# Fitting a helical minibinder to SixA

A proline, its nonpolar ring preceded by two histidines, lay at the center of the site on the phosphohistidine phosphatase SixA from a Halieaceae bacterium. All structures here were predicted, and each effect came from comparing modelled interfaces rather than from measurement.

Target sequence: MIVTVWRHAEAGIAASDAFRPITPKGREALQVSGSHFVRWLEKASIGSVTSLLYSPYLRTRESAEILRALCHPAQALVENRLAPGSDFDDIAQLVVTEERHLLLVSHHPLVSALVSFWCDDPTLAPLSPGGFATVALLCSERGGAELMQYRPEAVWSAA

Starting 90-residue binder: SKSKREELAEIFYNLFIKLLFGENKNLVPKFYDVTEEFLDFLEEYGEPPTKEQLEKKIEEIREKMKNFSEEEKKIFEKLIEDFLKEFDKQ

A model of the two together, with the target as the first chain:
Amino acid sequence: MIVTVWRHAEAGIAASDAFRPITPKGREALQVSGSHFVRWLEKASIGSVTSLLYSPYLRTRESAEILRALCHPAQALVENRLAPGSDFDDIAQLVVTEERHLLLVSHHPLVSALVSFWCDDPTLAPLSPGGFATVALLCSERGGAELMQYRPEAVWSAA
Amino acid sequence: SKSKREELAEIFYNLFIKLLFGENKNLVPKFYDVTEEFLDFLEEYGEPPTKEQLEKKIEEIREKMKNFSEEEKKIFEKLIEDFLKEFDKQ
Repeated sequence: MIVTVWRHAEAGIAASDAFRPITPKGREALQVSGSHFVRWLEKASIGSVTSLLYSPYLRTRESAEILRALCHPAQALVENRLAPGSDFDDIAQLVVTEERHLLLVSHHPLVSALVSFWCDDPTLAPLSPGGFATVALLCSERGGAELMQYRPEAVWSAA
Repeated sequence: SKSKREELAEIFYNLFIKLLFGENKNLVPKFYDVTEEFLDFLEEYGEPPTKEQLEKKIEEIREKMKNFSEEEKKIFEKLIEDFLKEFDKQ
């Protein structure tokens, strides 16, 4: 199974953390990164995103809306187990599915730590806002994945 | 290029991730909320935080951790201590 984890785009300020919106800069960068991701899936003959799950926070919902418009998954659903404070056992339950390519839109440090855990590699750079990783997941255990793509920065340097 | 705030956040994250690969890995899930809050603070727009602003934020985090065990508090305080050593070098 293929799993992509995506840290929400750069977020602004609000009176409540849950309602911090993504910034215009973050939105633009995510549009670019999302477009490159879709083109990479096609070029690498990796299956398209079949299901998209996102944390209930505004910044992850807005990020998921951008990615949904680019990836065209069969479903896009809010998932509370992607919110801050969730652990790897919560995520392990999400990846017990028949989906061919699952896209998870969530928060740092959770998603960055998850990639490091799955790949058994503590040296991976943390995901910046709008950064992502794609893994071939054999099992949701330490070292249970192979890293297929790692884009920790929001915008690829494409000349 | 990374801002100074983004560099500070990366420093704290790199200290935090070592827990996942060490003896205290079973406690890491308990720290995700407070760690995200501190990282979000470090990544905020604007000038790097002053030492006073940083210490105020740390006290807010400590209050949120008041019901954590003494062992849990000790482990997270070690992260804060090591981060402050790196901050003071900046």

That proline, target Pro109, touched both helix 1 and helix 2 of the binder. Each mutant was built from the current lead, initially this starting design, and compared with it.

## The two contact helices

Y13S + D33Y was predicted to be severely deleterious. Binder Tyr13 had rested against target His108, Pro109, Ser112 and Pro126 and hydrogen-bonded to the Ala113 backbone, while binder Asp33 had bonded to the backbone of target Gly85. No reliable pose emerged. Serine probably could not fill the ring's space, although the bulk added at 33 may have contributed.

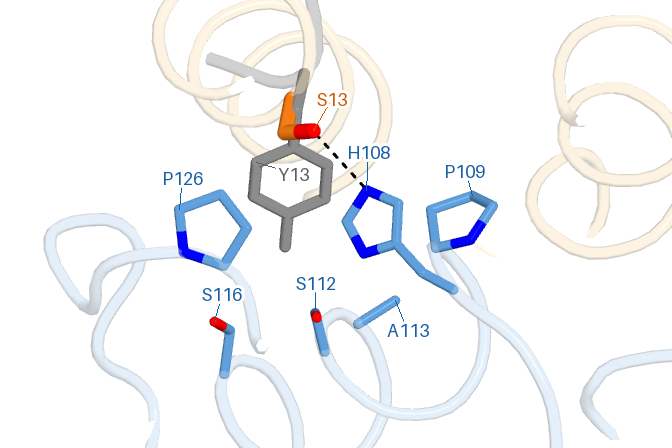
Y13S beside target His108, Pro109 and Pro126, with the old side chain gray, the new one orange and target residues blue. In every panel, a dashed line is a polar contact in that particular model; the discussion ignores those that don't recur across predictions.

With K2R + E10D + E36M, the modelled interaction got weaker. Binder Glu36 had formed a salt bridge with target Arg59 and a hydrogen bond with His107. Methionine, unable to replace either, lay against target Pro109, Leu110 and Ala113. The shorter Asp10 also lost target Pro126, and binder Arg2 made no lasting contact.

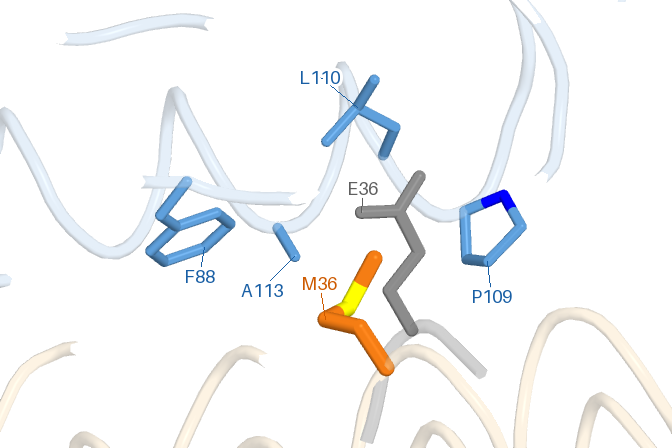
E36M with target Phe88, Pro109, Leu110 and Ala113, the old binder laid onto the new pose.

Y13R + F21H + E36K was computed to be highly unfavorable. Besides removing the ring at 13, it made binder Phe21, which had lain across target Ser116, Pro122 and Arg142, more polar, and reversed the charge facing target Arg59. Any of these could explain why the binder could not be placed with confidence.

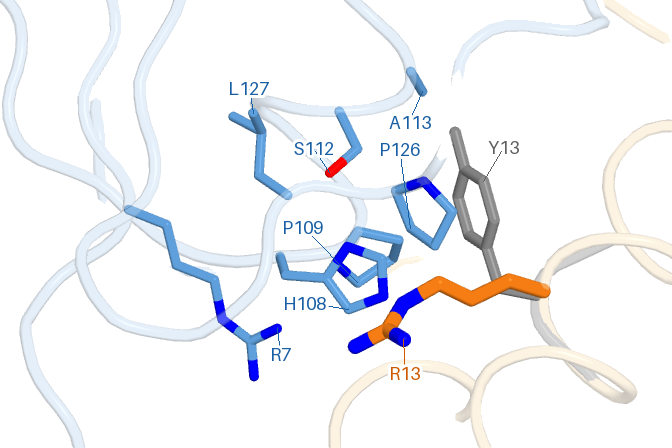
Y13R near target His108, Pro109 and Pro126, the mutant laid onto the earlier pose.

## The edges of the interface

E10V + E43Q + Y45M greatly weakened the modelled interaction. Binder Glu10 had touched target Pro126, and binder Tyr45 had no regular partner. No dependable pose remained to inspect, but neutral glutamine could not have preserved the salt bridge from binder Glu43 to target Arg7, a plausible cause.

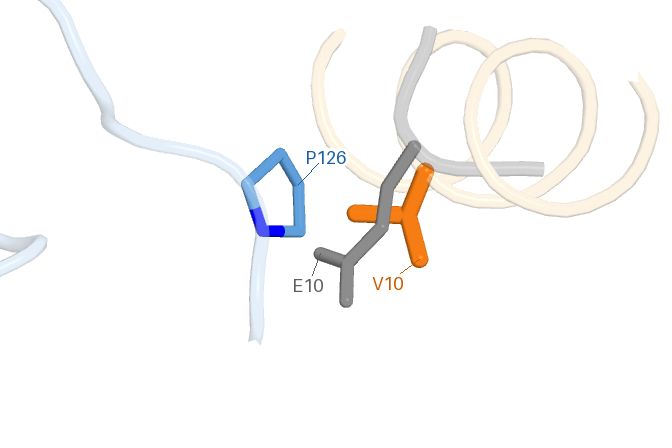
E10V beside target Pro126, the mutant laid onto the earlier pose.

P29L + E43D was predicted to be deleterious. Binder residue 29 moved from target Asp87 to Phe88, and Asp43 still paired with target Arg7. These contacts offered no clear explanation.

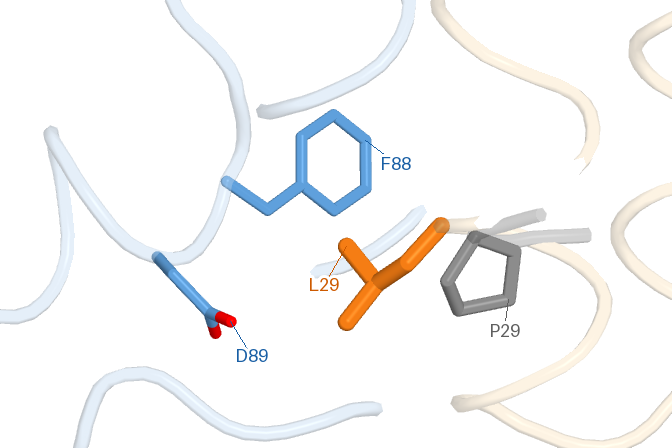
P29L near target Phe88 and Asp89, the old binder laid onto the new pose.

## Helix 2 and the preceding loop

Y32F + L39I made the modelled interaction stronger, and this mutant became the current lead. Binder Phe32 kept the tyrosine's contacts with target Phe88, Pro109 and Leu110 and added Ala113, while binder Ile39 retained target His108 but lost Pro109. Dropping a hydroxyl may have suited this nonpolar patch, though neither mutation was tested alone.

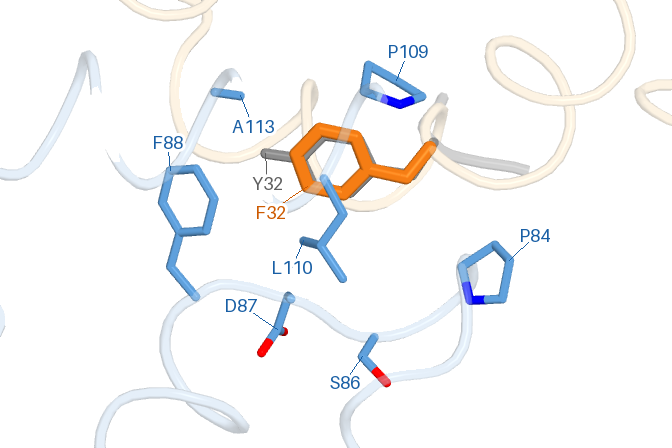
Y32F among target Phe88, Pro109, Leu110 and Ala113.

For I17N + D33N + E36D, the computed effect was strongly unfavorable. Binder Asp36, one methylene shorter than glutamate, lost target Arg59 and His107 and bonded to the Gly85 backbone instead. Binder Asn17 traded packing on target Ala113 and Ser116 for a backbone hydrogen bond to Pro122, and Asn33 shifted from target Pro84 to Gly85. The new bonds apparently did not repay the losses.

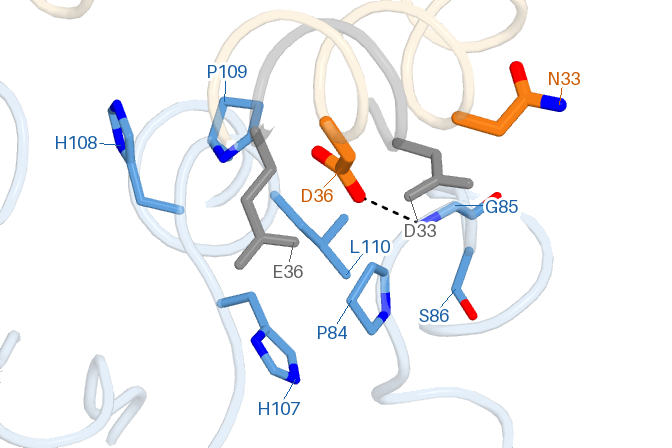
E36D and D33N near target Pro84, Gly85, His107 and Pro109.

L27H + V28P + I75F was predicted to be beneficial and was carried forward. Binder His27 only grazed target Asp87, and Pro28 and Phe75 had no persistent partners. Elsewhere, binder Ile17 gained target Pro122 and Asp33 formed a backbone hydrogen bond with target Pro84, while binder Leu20 and Thr35 lost contacts. The benefit was perhaps indirect, with proline stiffening the loop.

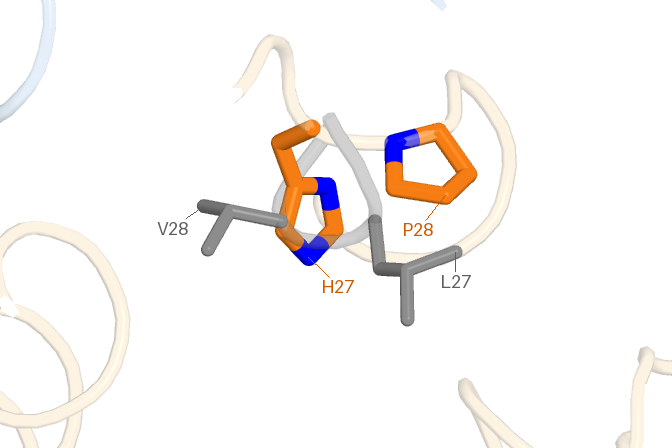
L27H and V28P, with no target residue close enough to be drawn.

## The aromatic face and its neighbors

The mutant Y13D + N14S + L20V gave a much weaker modelled interaction. Binder Asn14 and Leu20 had only brushed the target, so the lack of a credible pose most likely reflected replacing the broad ring of Tyr13 with a small, charged side chain.

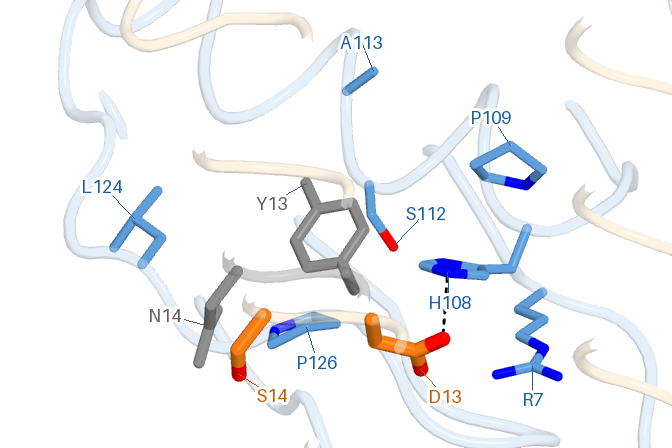
Y13D and N14S near target His108, Pro109, Ala113 and Pro126.

Y13F + F32L + E43D was computed to be very unfavorable, and the pose shifted. Binder Phe13 kept the ring contacts but, lacking a hydroxyl, lost the hydrogen bond to target Ala113. Binder Leu32 disengaged from the nonpolar patch, while Asp43 still reached target Arg7. The changes at 13 and 32 were the likelier causes.

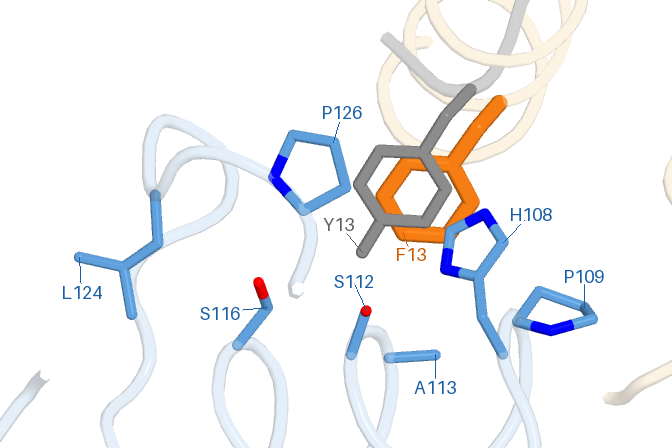
Y13F against target His108, Pro109, Ser112, Ala113 and Pro126.

F21Q + K30P + F32L was predicted to be markedly deleterious. Of the broad surface binder Phe21 had covered, glutamine retained only target Pro122. Binder Leu32 again left its patch, suggesting that hydrophobicity without a ring was insufficient. Pro30 made no stable contact and may have disturbed the binder's helix 2.

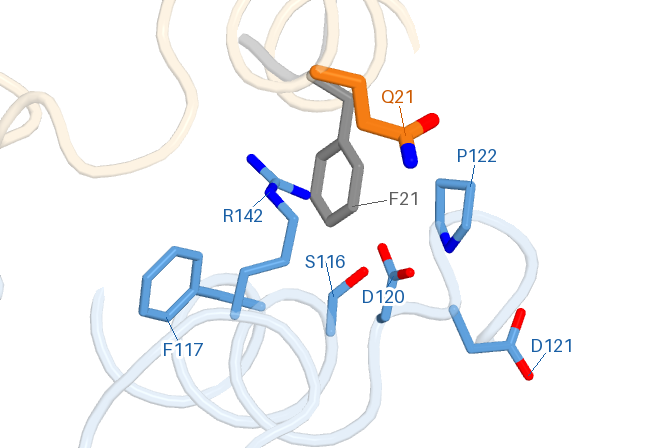
F21Q near target Ser116, Asp120, Pro122 and Arg142.

With E10I + P29G + T35A, the modelled interaction got stronger, giving a new current lead. Binder Ile10 offered target Pro126 a nonpolar partner, and Ala35 packed on target Pro109, which threonine had only skimmed. Binder Gly29 stayed lightly against the target's Gly85–Asp87 loop, and Phe32 gained target Asp87. Smaller side chains may have let helix 2 settle closer, but the credit could not be divided.

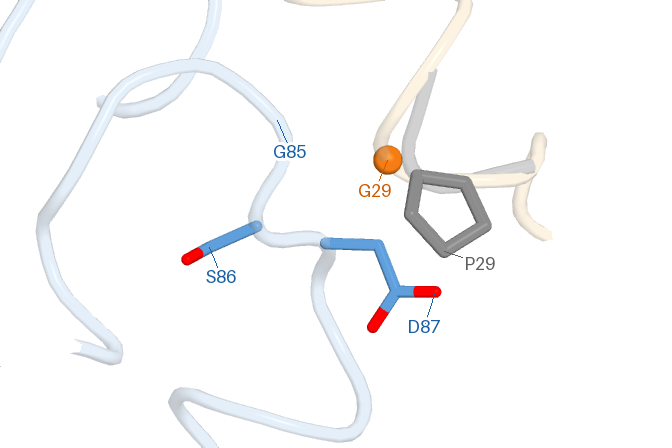
P29G beside target Gly85, Ser86 and Asp87.

The computed effect of Y13W + F21L + N26D was unfavorable. Binder Trp13 covered much the same surface as tyrosine but lost the hydrogen bonds, by then to the backbones of both target Ser112 and Ala113. Binder Leu21 no longer reached target Asp120, Asp26 lost faint contacts, and Ile10 left target Pro126. A larger ring apparently could not compensate.

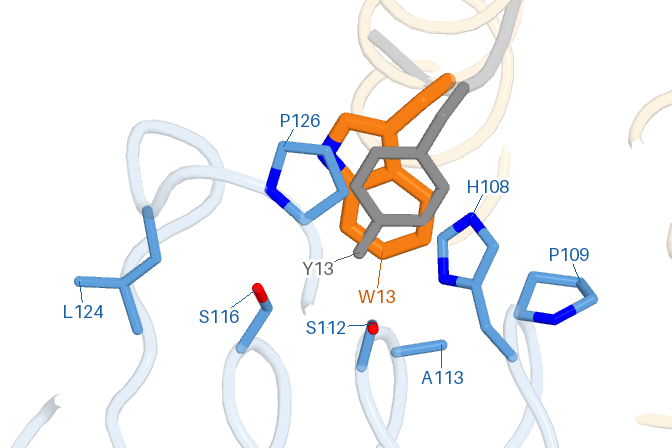
Y13W among target His108, Pro109, Ser112, Ala113 and Pro126.

K2R + Y13N + D40E was predicted to be strongly deleterious, and it yielded no trustworthy pose. Binder Lys2 and Asp40 had paired with target Glu153 and Arg20, and both replacements conserved charge. Suspicion therefore fell on binder Asn13, which could form hydrogen bonds but had no ring to pack.

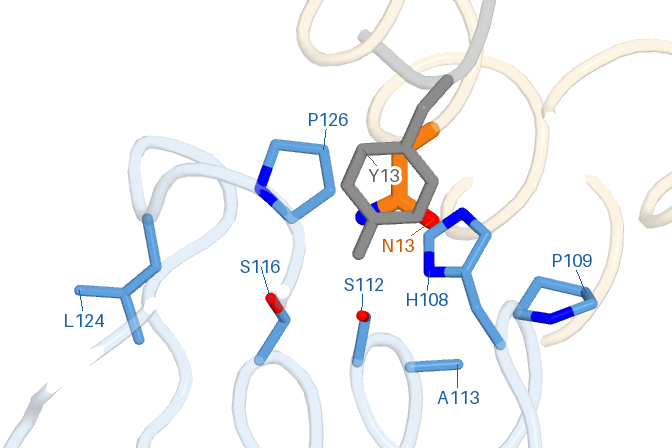
Y13N near target His108, Pro109, Ser112 and Pro126.

## Along the length of helix 2

P28Y + F32Y + D33S was predicted to be neutral and was not adopted. Binder Tyr32 kept the nonpolar patch but lost target Asp87, Ser33 made a backbone hydrogen bond with target Pro84, and Tyr28 found no partner. Either ring thus seemed acceptable at 32, which cautioned against crediting the earlier gain to Y32F alone.

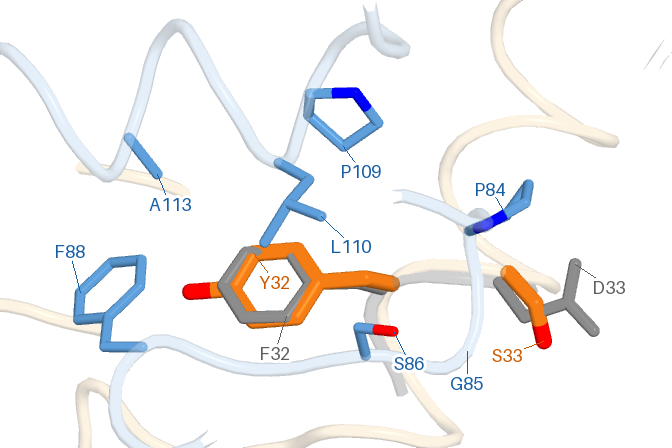
F32Y and D33S near target Pro84, Phe88, Pro109 and Leu110.

Under N26F + I39L + E43Q, the modelled interaction became far weaker. Binder Gln43 scarcely reached target Arg7, Leu39 kept target Pro109 but lost His108, and Phe26 did not engage. Binder Lys2 and Ile10 also lost their partners. Both mutants carrying E43Q fared very poorly, implicating the salt bridge without isolating it.

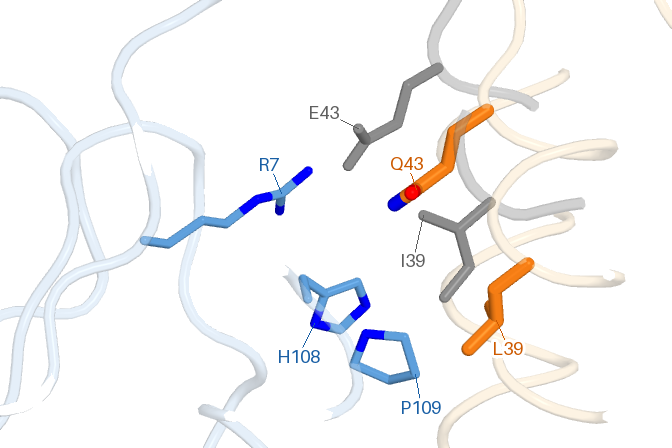
I39L and E43Q beside target Arg7, His108 and Pro109.

## What the site favors

The best design combined E10I, L27H, V28P, P29G, Y32F, T35A, L39I and I75F, and its confidently modelled interaction was far stronger than that of the start.

Final sequence: SKSKREELAIIFYNLFIKLLFGENKNHPGKFFDVAEEFIDFLEEYGEPPTKEQLEKKIEEIREKMKNFSEEEKKFFEKLIEDFLKEFDKQ

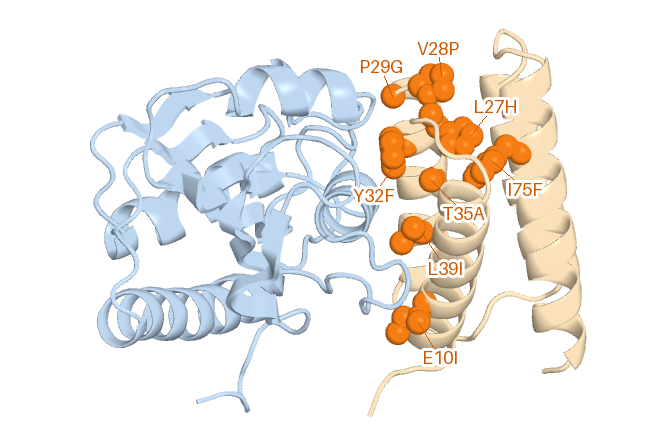
The final complex, target pale blue and binder pale orange, with side chains that differ from the start as orange spheres.

Because mutations came in groups, the preferences at single positions remained inferences. The predictions favored three aromatic binder residues: tyrosine at 13, packing beside target Pro109 and bonding to the Ser112 and Ala113 backbones; phenylalanine at 21, spanning target Ser116, Pro122 and Arg142; and phenylalanine or tyrosine at 32, on target Phe88 and Leu110. Around these, they favored nonpolar side chains at binder positions 10, 17 and 39 and small ones at 29 and 35.

They also favored acids on helix 2, especially glutamate at 36, long enough to reach target Arg59 and His107, and at 43, facing target Arg7. Binder Asp40, paired with target Arg20, was retained throughout the leads. The changes the predictions argued against were replacing Tyr13, removing the rings at 21 or 32, and shortening, neutralizing or reversing the acids at 36 and 43.